Client: Which surface of the target, a ferredoxin from Streptomycetaceae, does this 93-residue minibinder cover?

Consultant: A patch of cysteine-bearing loops and small nonpolar side chains, bordered by an acidic turn and an acidic stretch of helix. The structures of the complex and the effects on binding are all computed, not measured.

Client: The target sequence is MLQVVIDKDVCVACGACVVSGPDVFDQDDNGQAMLIVEPEESLREQILESIDACPVQALSLVEEPAQNAA

The starting binder is SFLIIRMSEKSDNPIMKNFAKFIEYLAKKKGLPLKVKKDGRFIVYELDPKGAEDAELIREVEEFGRKNGISEKDIKAMKKMMRVFLRLYRRNQ

The predicted pose of the binder on its target:
Amino acid sequence: MLQVVIDKDVCVACGACVVSGPDVFDQDDNGQAMLIVEPEESLREQILESIDACPVQALSLVEEPAQNAA
Amino acid sequence: SFLIIRMSEKSDNPIMKNFAKFIEYLAKKKGLPLKVKKDGRFIVYELDPKGAEDAELIREVEEFGRKNGISEKDIKAMKKMMRVFLRLYRRNQ
Repeated sequence: MLQVVIDKDVCVACGACVVSGPDVFDQDDNGQAMLIVEPEESLREQILESIDACPVQALSLVEEPAQNAA
Repeated sequence: SFLIIRMSEKSDNPIMKNFAKFIEYLAKKKGLPLKVKKDGRFIVYELDPKGAEDAELIREVEEFGRKNGISEKDIKAMKKMMRVFLRLYRRNQ
């Protein structure tokens, strides 16, 4: 399961994430990053591009670890 | 196409405000086309970097920051913002 974390205390409202991942992110009234969809595998490339684009590293991708137990 | 920056009119973040001032400074200093327009609650800056080299434009961030007493932490963030927006501009050429 993919989770995207946005640290609004860190976000500088630059919009790089929206340009890089327009299907995943938008800017709120203060210009800060917000999710517009539930993260899913088909959006991984855009999510990773937006994470890389963030100048202050306000975005991160969190995945549940794989379990090999029966 | 253009290097495009969207700044919310409600933004009070000093890094974004200083970056917008930098874009205006850069356009004037280098004679680069700049359009500034409103799109809803956003101020949109459209800069044409033309043939200017990315390294030269990144160096201008440091010069602007030192002239204006901007902290080294904020200069570092502004430099990354410039690199990111230049990369997106080059990708869309």

Does F42I confer improved recognition of the target?

Consultant: No, predicted recognition worsens sharply. Phe42, on the binder's third strand, rests against the target's Gln27 and Gly31. With isoleucine, no reliable bound arrangement emerges. Glycine leaves the backbone exposed, and a flat ring probably covers it better than a shorter, branched side chain can. The starting binder remains the running best.

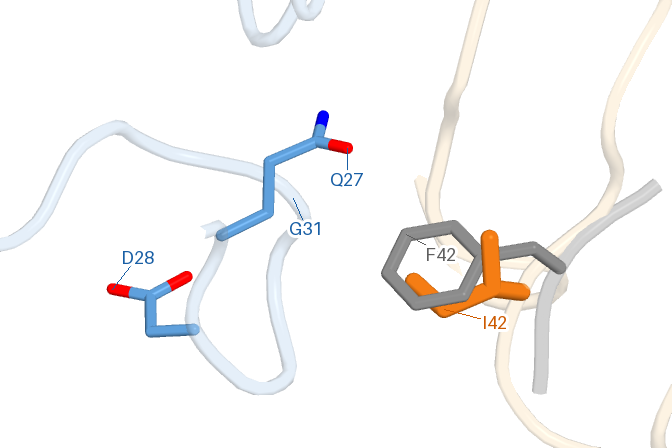
F42I beside target Gln27, Asp28 and Gly31, with the old side chain gray, the new one orange and target residues blue. Only one of the repeated predictions is pictured each time, with dashes for its possible hydrogen bonds; the description keeps to bonds found in a majority of the models.

Client: S8A: keep or toss, binding-wise?

Consultant: Either, as predicted binding is about the same. Ser8, on the binder's first strand, hydrogen-bonds to the backbone of target Asp29 and touches Asn30. Alanine lacks the hydroxyl and keeps only the Asn30 contact, so that bond seems to contribute little. Serine stays.

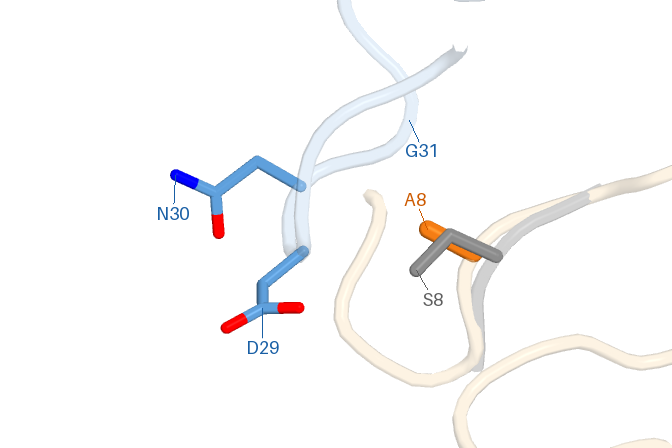
S8A with target Asp29, Asn30 and Gly31.

Client: What's the binding outcome of I23L?

Consultant: A predicted improvement. Position 23, in the binder's first helix, has no lasting contact with the target as either residue. Elsewhere, binder Phe85 shifts from target Ala16 to Val19. Leucine generally suits helices better than isoleucine and may settle the fold differently, though the contacts alone don't explain the gain. This becomes the running best.

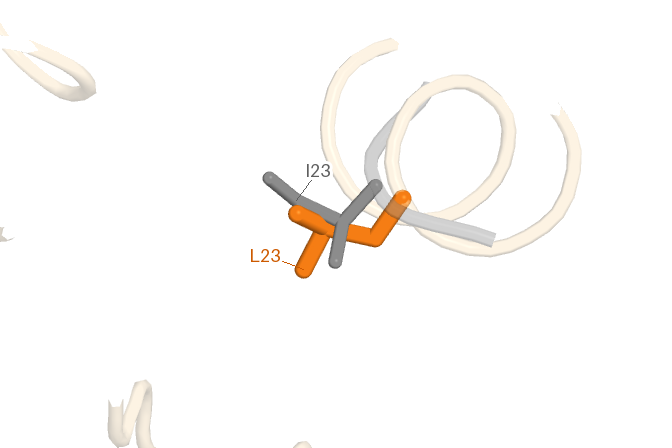
I23L, with no target residue near enough to draw.

Client: Is binding to the target enhanced by the I5M variant?

Consultant: No, it is greatly diminished in the prediction, which finds no dependable complex. Ile5, on the binder's first strand, only grazes target Cys14, so lost contact hardly accounts for that. Side chains that branch near the backbone favor strands, and the longer, more flexible methionine may unsettle the binder's sheet. Isoleucine stays.

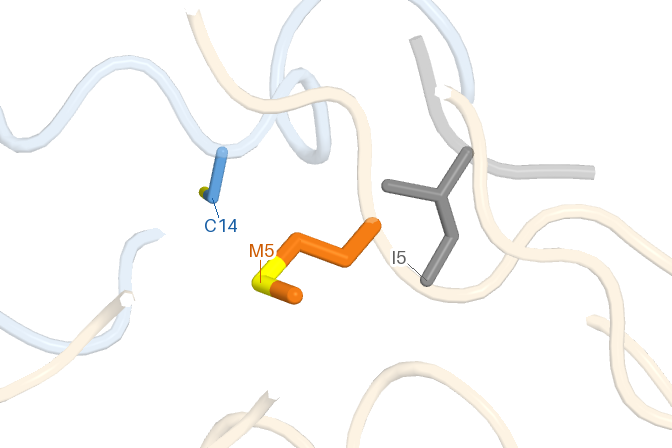
I5M near target Cys14.

Client: Do R6K, N13Y, K80D and R87E together confer improved recognition?

Consultant: No, modelled recognition is far worse, and the binder has no convincing placement. In the running best, binder Arg6 brushes target Ala13, Cys14 and Gln27, while the loop residue Asn13 meets Val12. On the binder's third helix, Arg87 skims target Ala53, and Lys80 lies against Ala53, Cys54 and Pro55, hydrogen-bonding to the backbone of Asp52 and Cys54.

Aspartate at 80 cannot donate those bonds, and two new acids near target Asp52 could be repelled. The bulky tyrosine might also crowd the target's loop. No single substitution can be blamed, and none is carried forward.

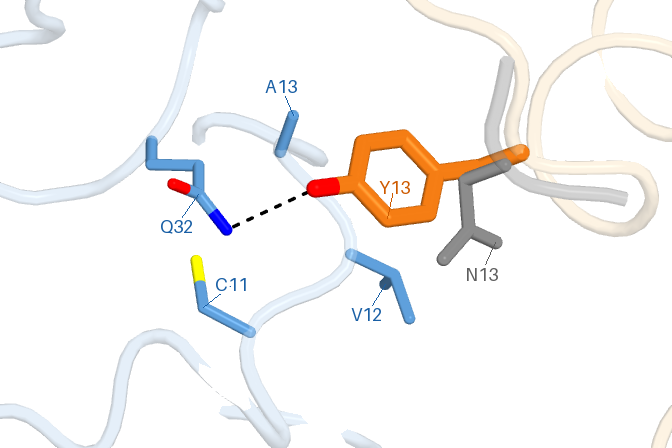
N13Y, one of this design's substitutions, with target Cys11, Val12, Ala13 and Gln32.

Client: F85H: keep or toss?

Consultant: Toss; predicted binding worsens greatly. Phe85, on the binder's third helix, presses against target Val19, and with histidine the complex no longer forms convincingly. Histidine keeps a ring, but a smaller one with polar nitrogens, which probably find no good partners on this nonpolar spot.

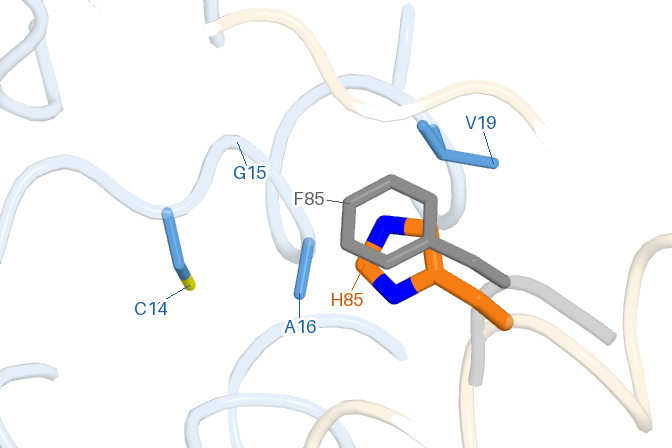
F85H with target Cys14, Gly15, Ala16 and Val19.

Client: What's the binding outcome of M81W?

Consultant: A large predicted reduction. Met81, also on the binder's third helix, fits against target Cys14 and Pro55. Tryptophan leaves no trustworthy bound structure. Both residues are hydrophobic, so shape is the likelier problem: methionine can bend into a space that may be too tight for a rigid double ring. Methionine stays.

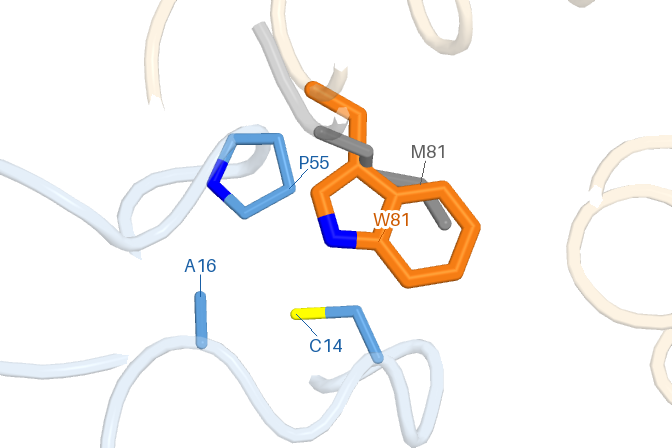
M81W with target Cys14, Ala16 and Pro55.

Client: Is binding enhanced by the F42Y variant?

Consultant: No, it is diminished in the model. Binder Tyr42 retains phenylalanine's contacts with target Gln27 and Gly31 and adds hydrogen bonds to the backbone of Gln27 and Asp28. Meanwhile, binder Ser8 loses its contact with target Asn30. Accommodating the hydroxyl may shift the fit or cost favorable contact with water, so extra hydrogen bonds need not be a net gain. Phenylalanine stays.

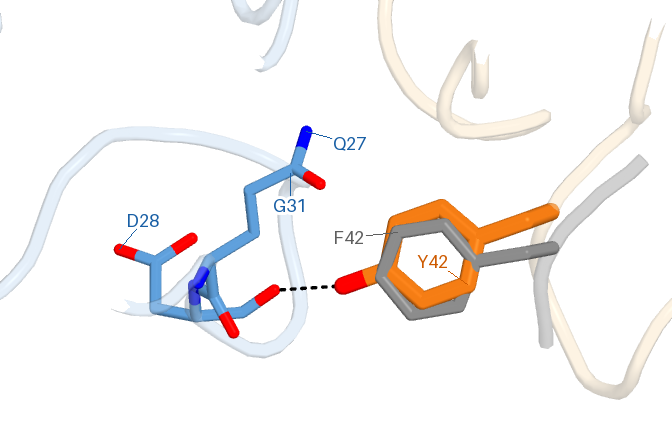
F42Y with target Gln27, Asp28 and Gly31.

Client: Does L88Y confer improved recognition of the target?

Consultant: Yes, predicted recognition improves greatly. Position 88, on the binder's third helix, contacts target Val19 both before and after. With no new partner, the contacts leave the size of the gain unexplained. The broader ring may cover the valine more fully while its hydroxyl remains in water. This design, carrying I23L and L88Y, is now the running best.

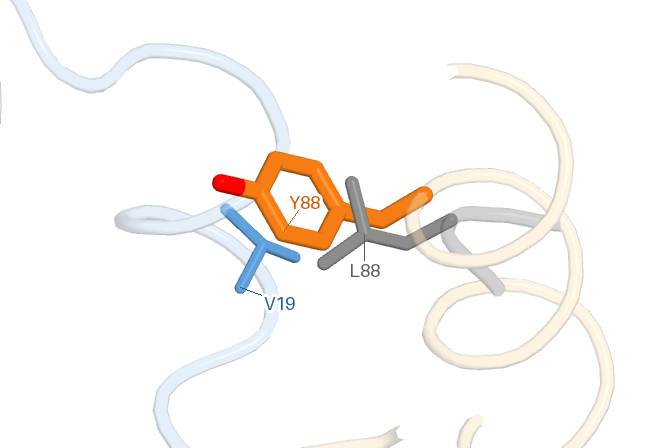
L88Y beside target Val19.

Client: I5V, K21D, I70V and A77I as a set: keep or toss?

Consultant: Keep; binding is predicted to improve. The binder's position 5 in the first strand, 21 in the first helix and 70 in a loop make no persistent target contact before or after. On its third helix, Ala77 hardly reaches target Pro55, whereas Ile77 sits against both Pro55 and Val56. Binder Lys10 also gains contact with target Asp29.

Extending the hydrophobic contact at 77 is a plausible cause, but that substitution isn't isolated, so the credit belongs to the set. Valine at 5 preserves the branching that suits a strand. All four join the running best.

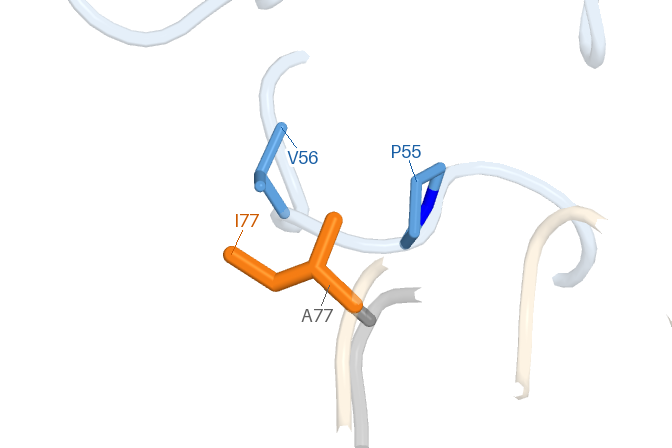
A77I, one of this design's substitutions, with target Pro55 and Val56.

Client: What's the binding outcome of E24I?

Consultant: No meaningful shift is predicted. Neither glutamate nor isoleucine at this position in the binder's first helix engages the target consistently, so the added hydrophobic surface apparently has nothing there to cover. Glu24 stays.

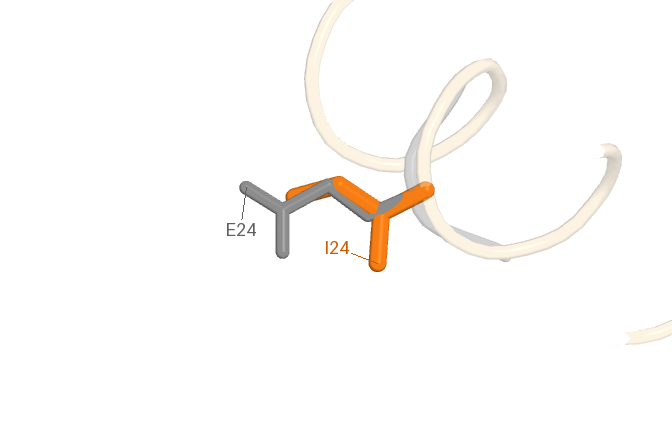
E24I, with no target residue close enough to show.

Client: Is binding enhanced by the variant with K10L, M16V, F42H and K80R?

Consultant: No, computed binding is much diminished. Binder Leu10 still touches target Asp29, but without lysine's complementary charge. In the binder's first helix, Met16 spans target Ala13 and Cys14, while the shorter valine reaches only Ala13. Binder His42 hydrogen-bonds to the backbone of target Asp28 but gives up phenylalanine's packing against Gln27 and Gly31. Binder Arg80 keeps target Pro55, losing lysine's contact with Ala53 and its bond to the Asp52 backbone.

Packing thins in several places, which probably adds up, though the individual costs can't be separated. The running best is unchanged.

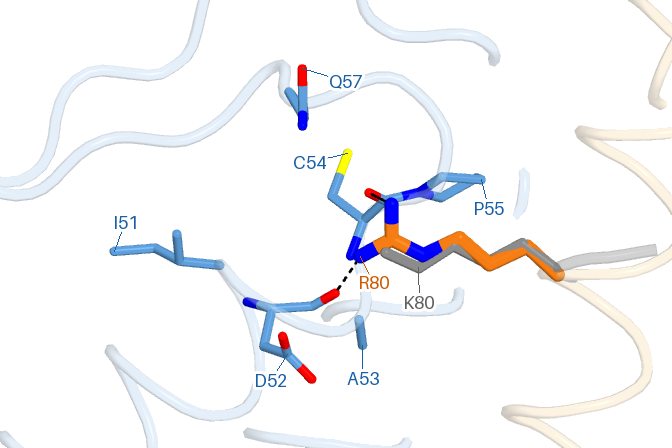
K80R, one of this design's substitutions, with target Ile51, Asp52, Ala53, Cys54, Pro55 and Gln57.

Client: Does V84I confer improved recognition?

Consultant: No; predicted recognition is essentially unaffected. On the binder's third helix, valine and isoleucine both nestle against target Ala16 and Ala53. There seems to be room for the extra carbon, but it reaches no new partner. Val84 stays.

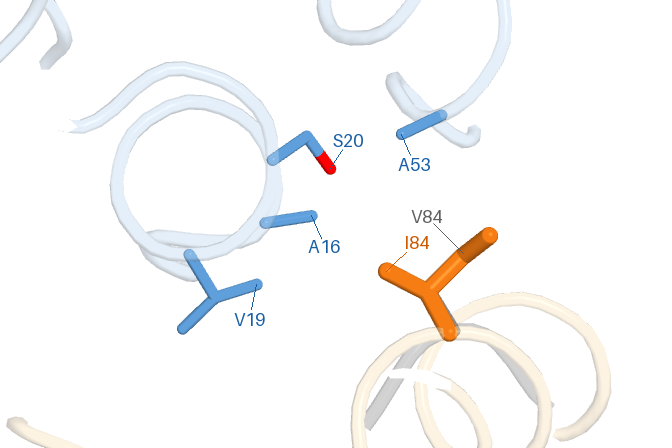
V84I with target Ala16, Val19, Ser20 and Ala53.

Client: K17E: keep or toss?

Consultant: Either, since modelled binding barely moves. Position 17, in the binder's first helix, has no regular target contact with either charge. It is presumably too far from the target's acids for the reversal to matter. The running best retains lysine.

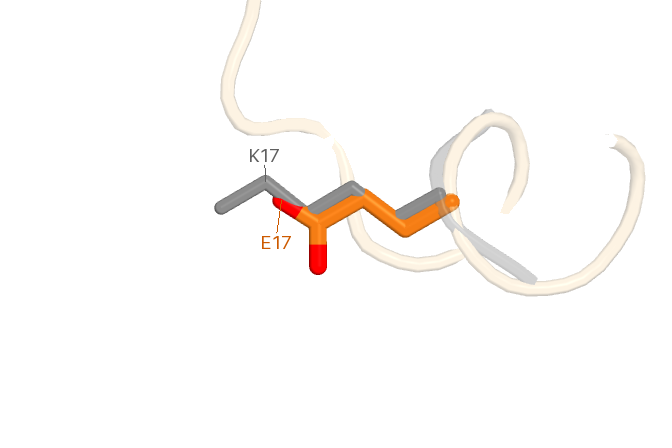
K17E, with no target residue within drawing range.

Client: What's the binding outcome of S8A on the current running best?

Consultant: No meaningful predicted shift. Alanine again keeps the contact with target Asn30 and drops the hydrogen bond to the Asp29 backbone. This time binder Lys10 also loses touch with Asp29, which suggests neither interaction is essential. Ser8 stays.

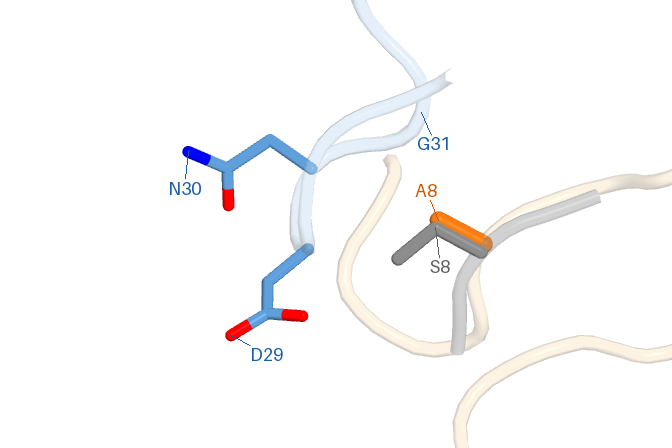
S8A near target Asp29, Asn30 and Gly31.

Client: Is binding enhanced by the D12P variant?

Consultant: No, it is essentially unaltered in the prediction. Position 12 lies in a binder loop, and neither residue holds a contact with the target. The loop seems to accept proline's restricted backbone without benefiting from it. Asp12 stays.

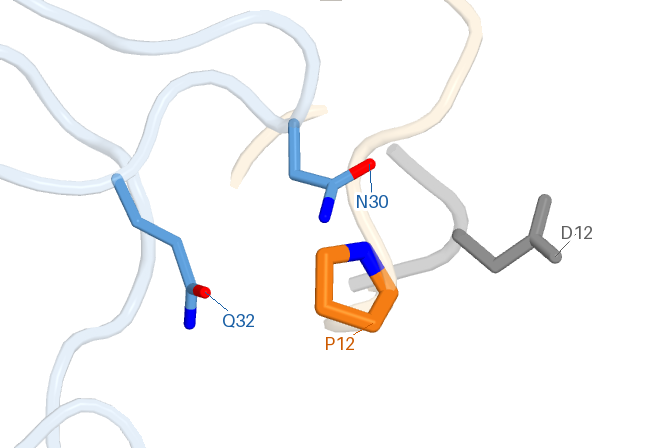
D12P with target Asn30 and Gln32.

Client: Which design is best overall?

Consultant: The one carrying I5V, K21D, I23L, I70V, A77I and L88Y. Its interface is modelled with confidence, and it is predicted to bind far better than the starting binder.

Its sequence is SFLIVRMSEKSDNPIMKNFADFLEYLAKKKGLPLKVKKDGRFIVYELDPKGAEDAELIREVEEFGRKNGVSEKDIKIMKKMMRVFLRYYRRNQ

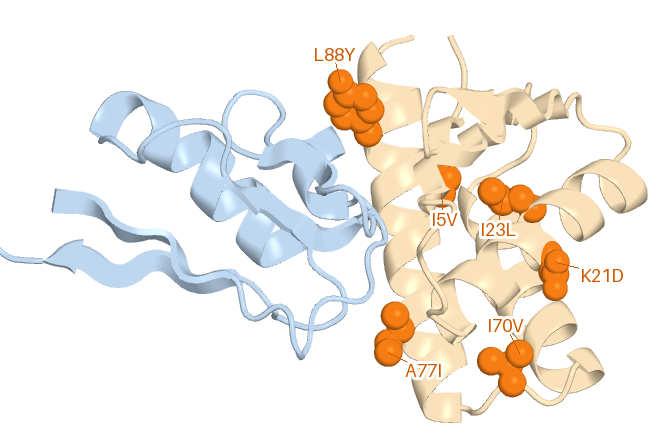
The whole final complex, with the target pale blue, the binder pale orange and side chains that differ from the start as orange spheres.

Client: So what does this target want from a binder?

Consultant: The predictions favor a hydrophobic face on the binder's third helix, matched closely in shape to the target. That means flexible Met81 against target Cys14 and Pro55, valine or isoleucine at 84 against Ala16 and Ala53, Phe85 over Gly15, Ala16 and Val19, and Tyr88 on Val19. Binder Ile77 extends this face to target Pro55 and Val56, though its support comes only from a combined design.

Away from that helix, they favor the binder's plain Phe42 ring over target Gln27 and Gly31. Within the binder's fold, they prefer leucine at 23 and a branched strand residue, isoleucine or valine, at 5.

The best model also has binder Met16 on target Ala13 and Cys14, Lys80 bonding to the Asp52 backbone, and Arg91 forming a salt bridge with Glu49. None of these is changed on its own, so their individual worth is uncertain.

The predictions disfavor tryptophan at 81, histidine at 85, methionine at 5, and isoleucine or tyrosine at 42. More tentatively, they argue against acids facing target Asp52. The substitutions tried at binder positions 8, 12, 17 and 24 make little difference. Overall, well-fitted nonpolar contact appears to count for more here than additional hydrogen bonds.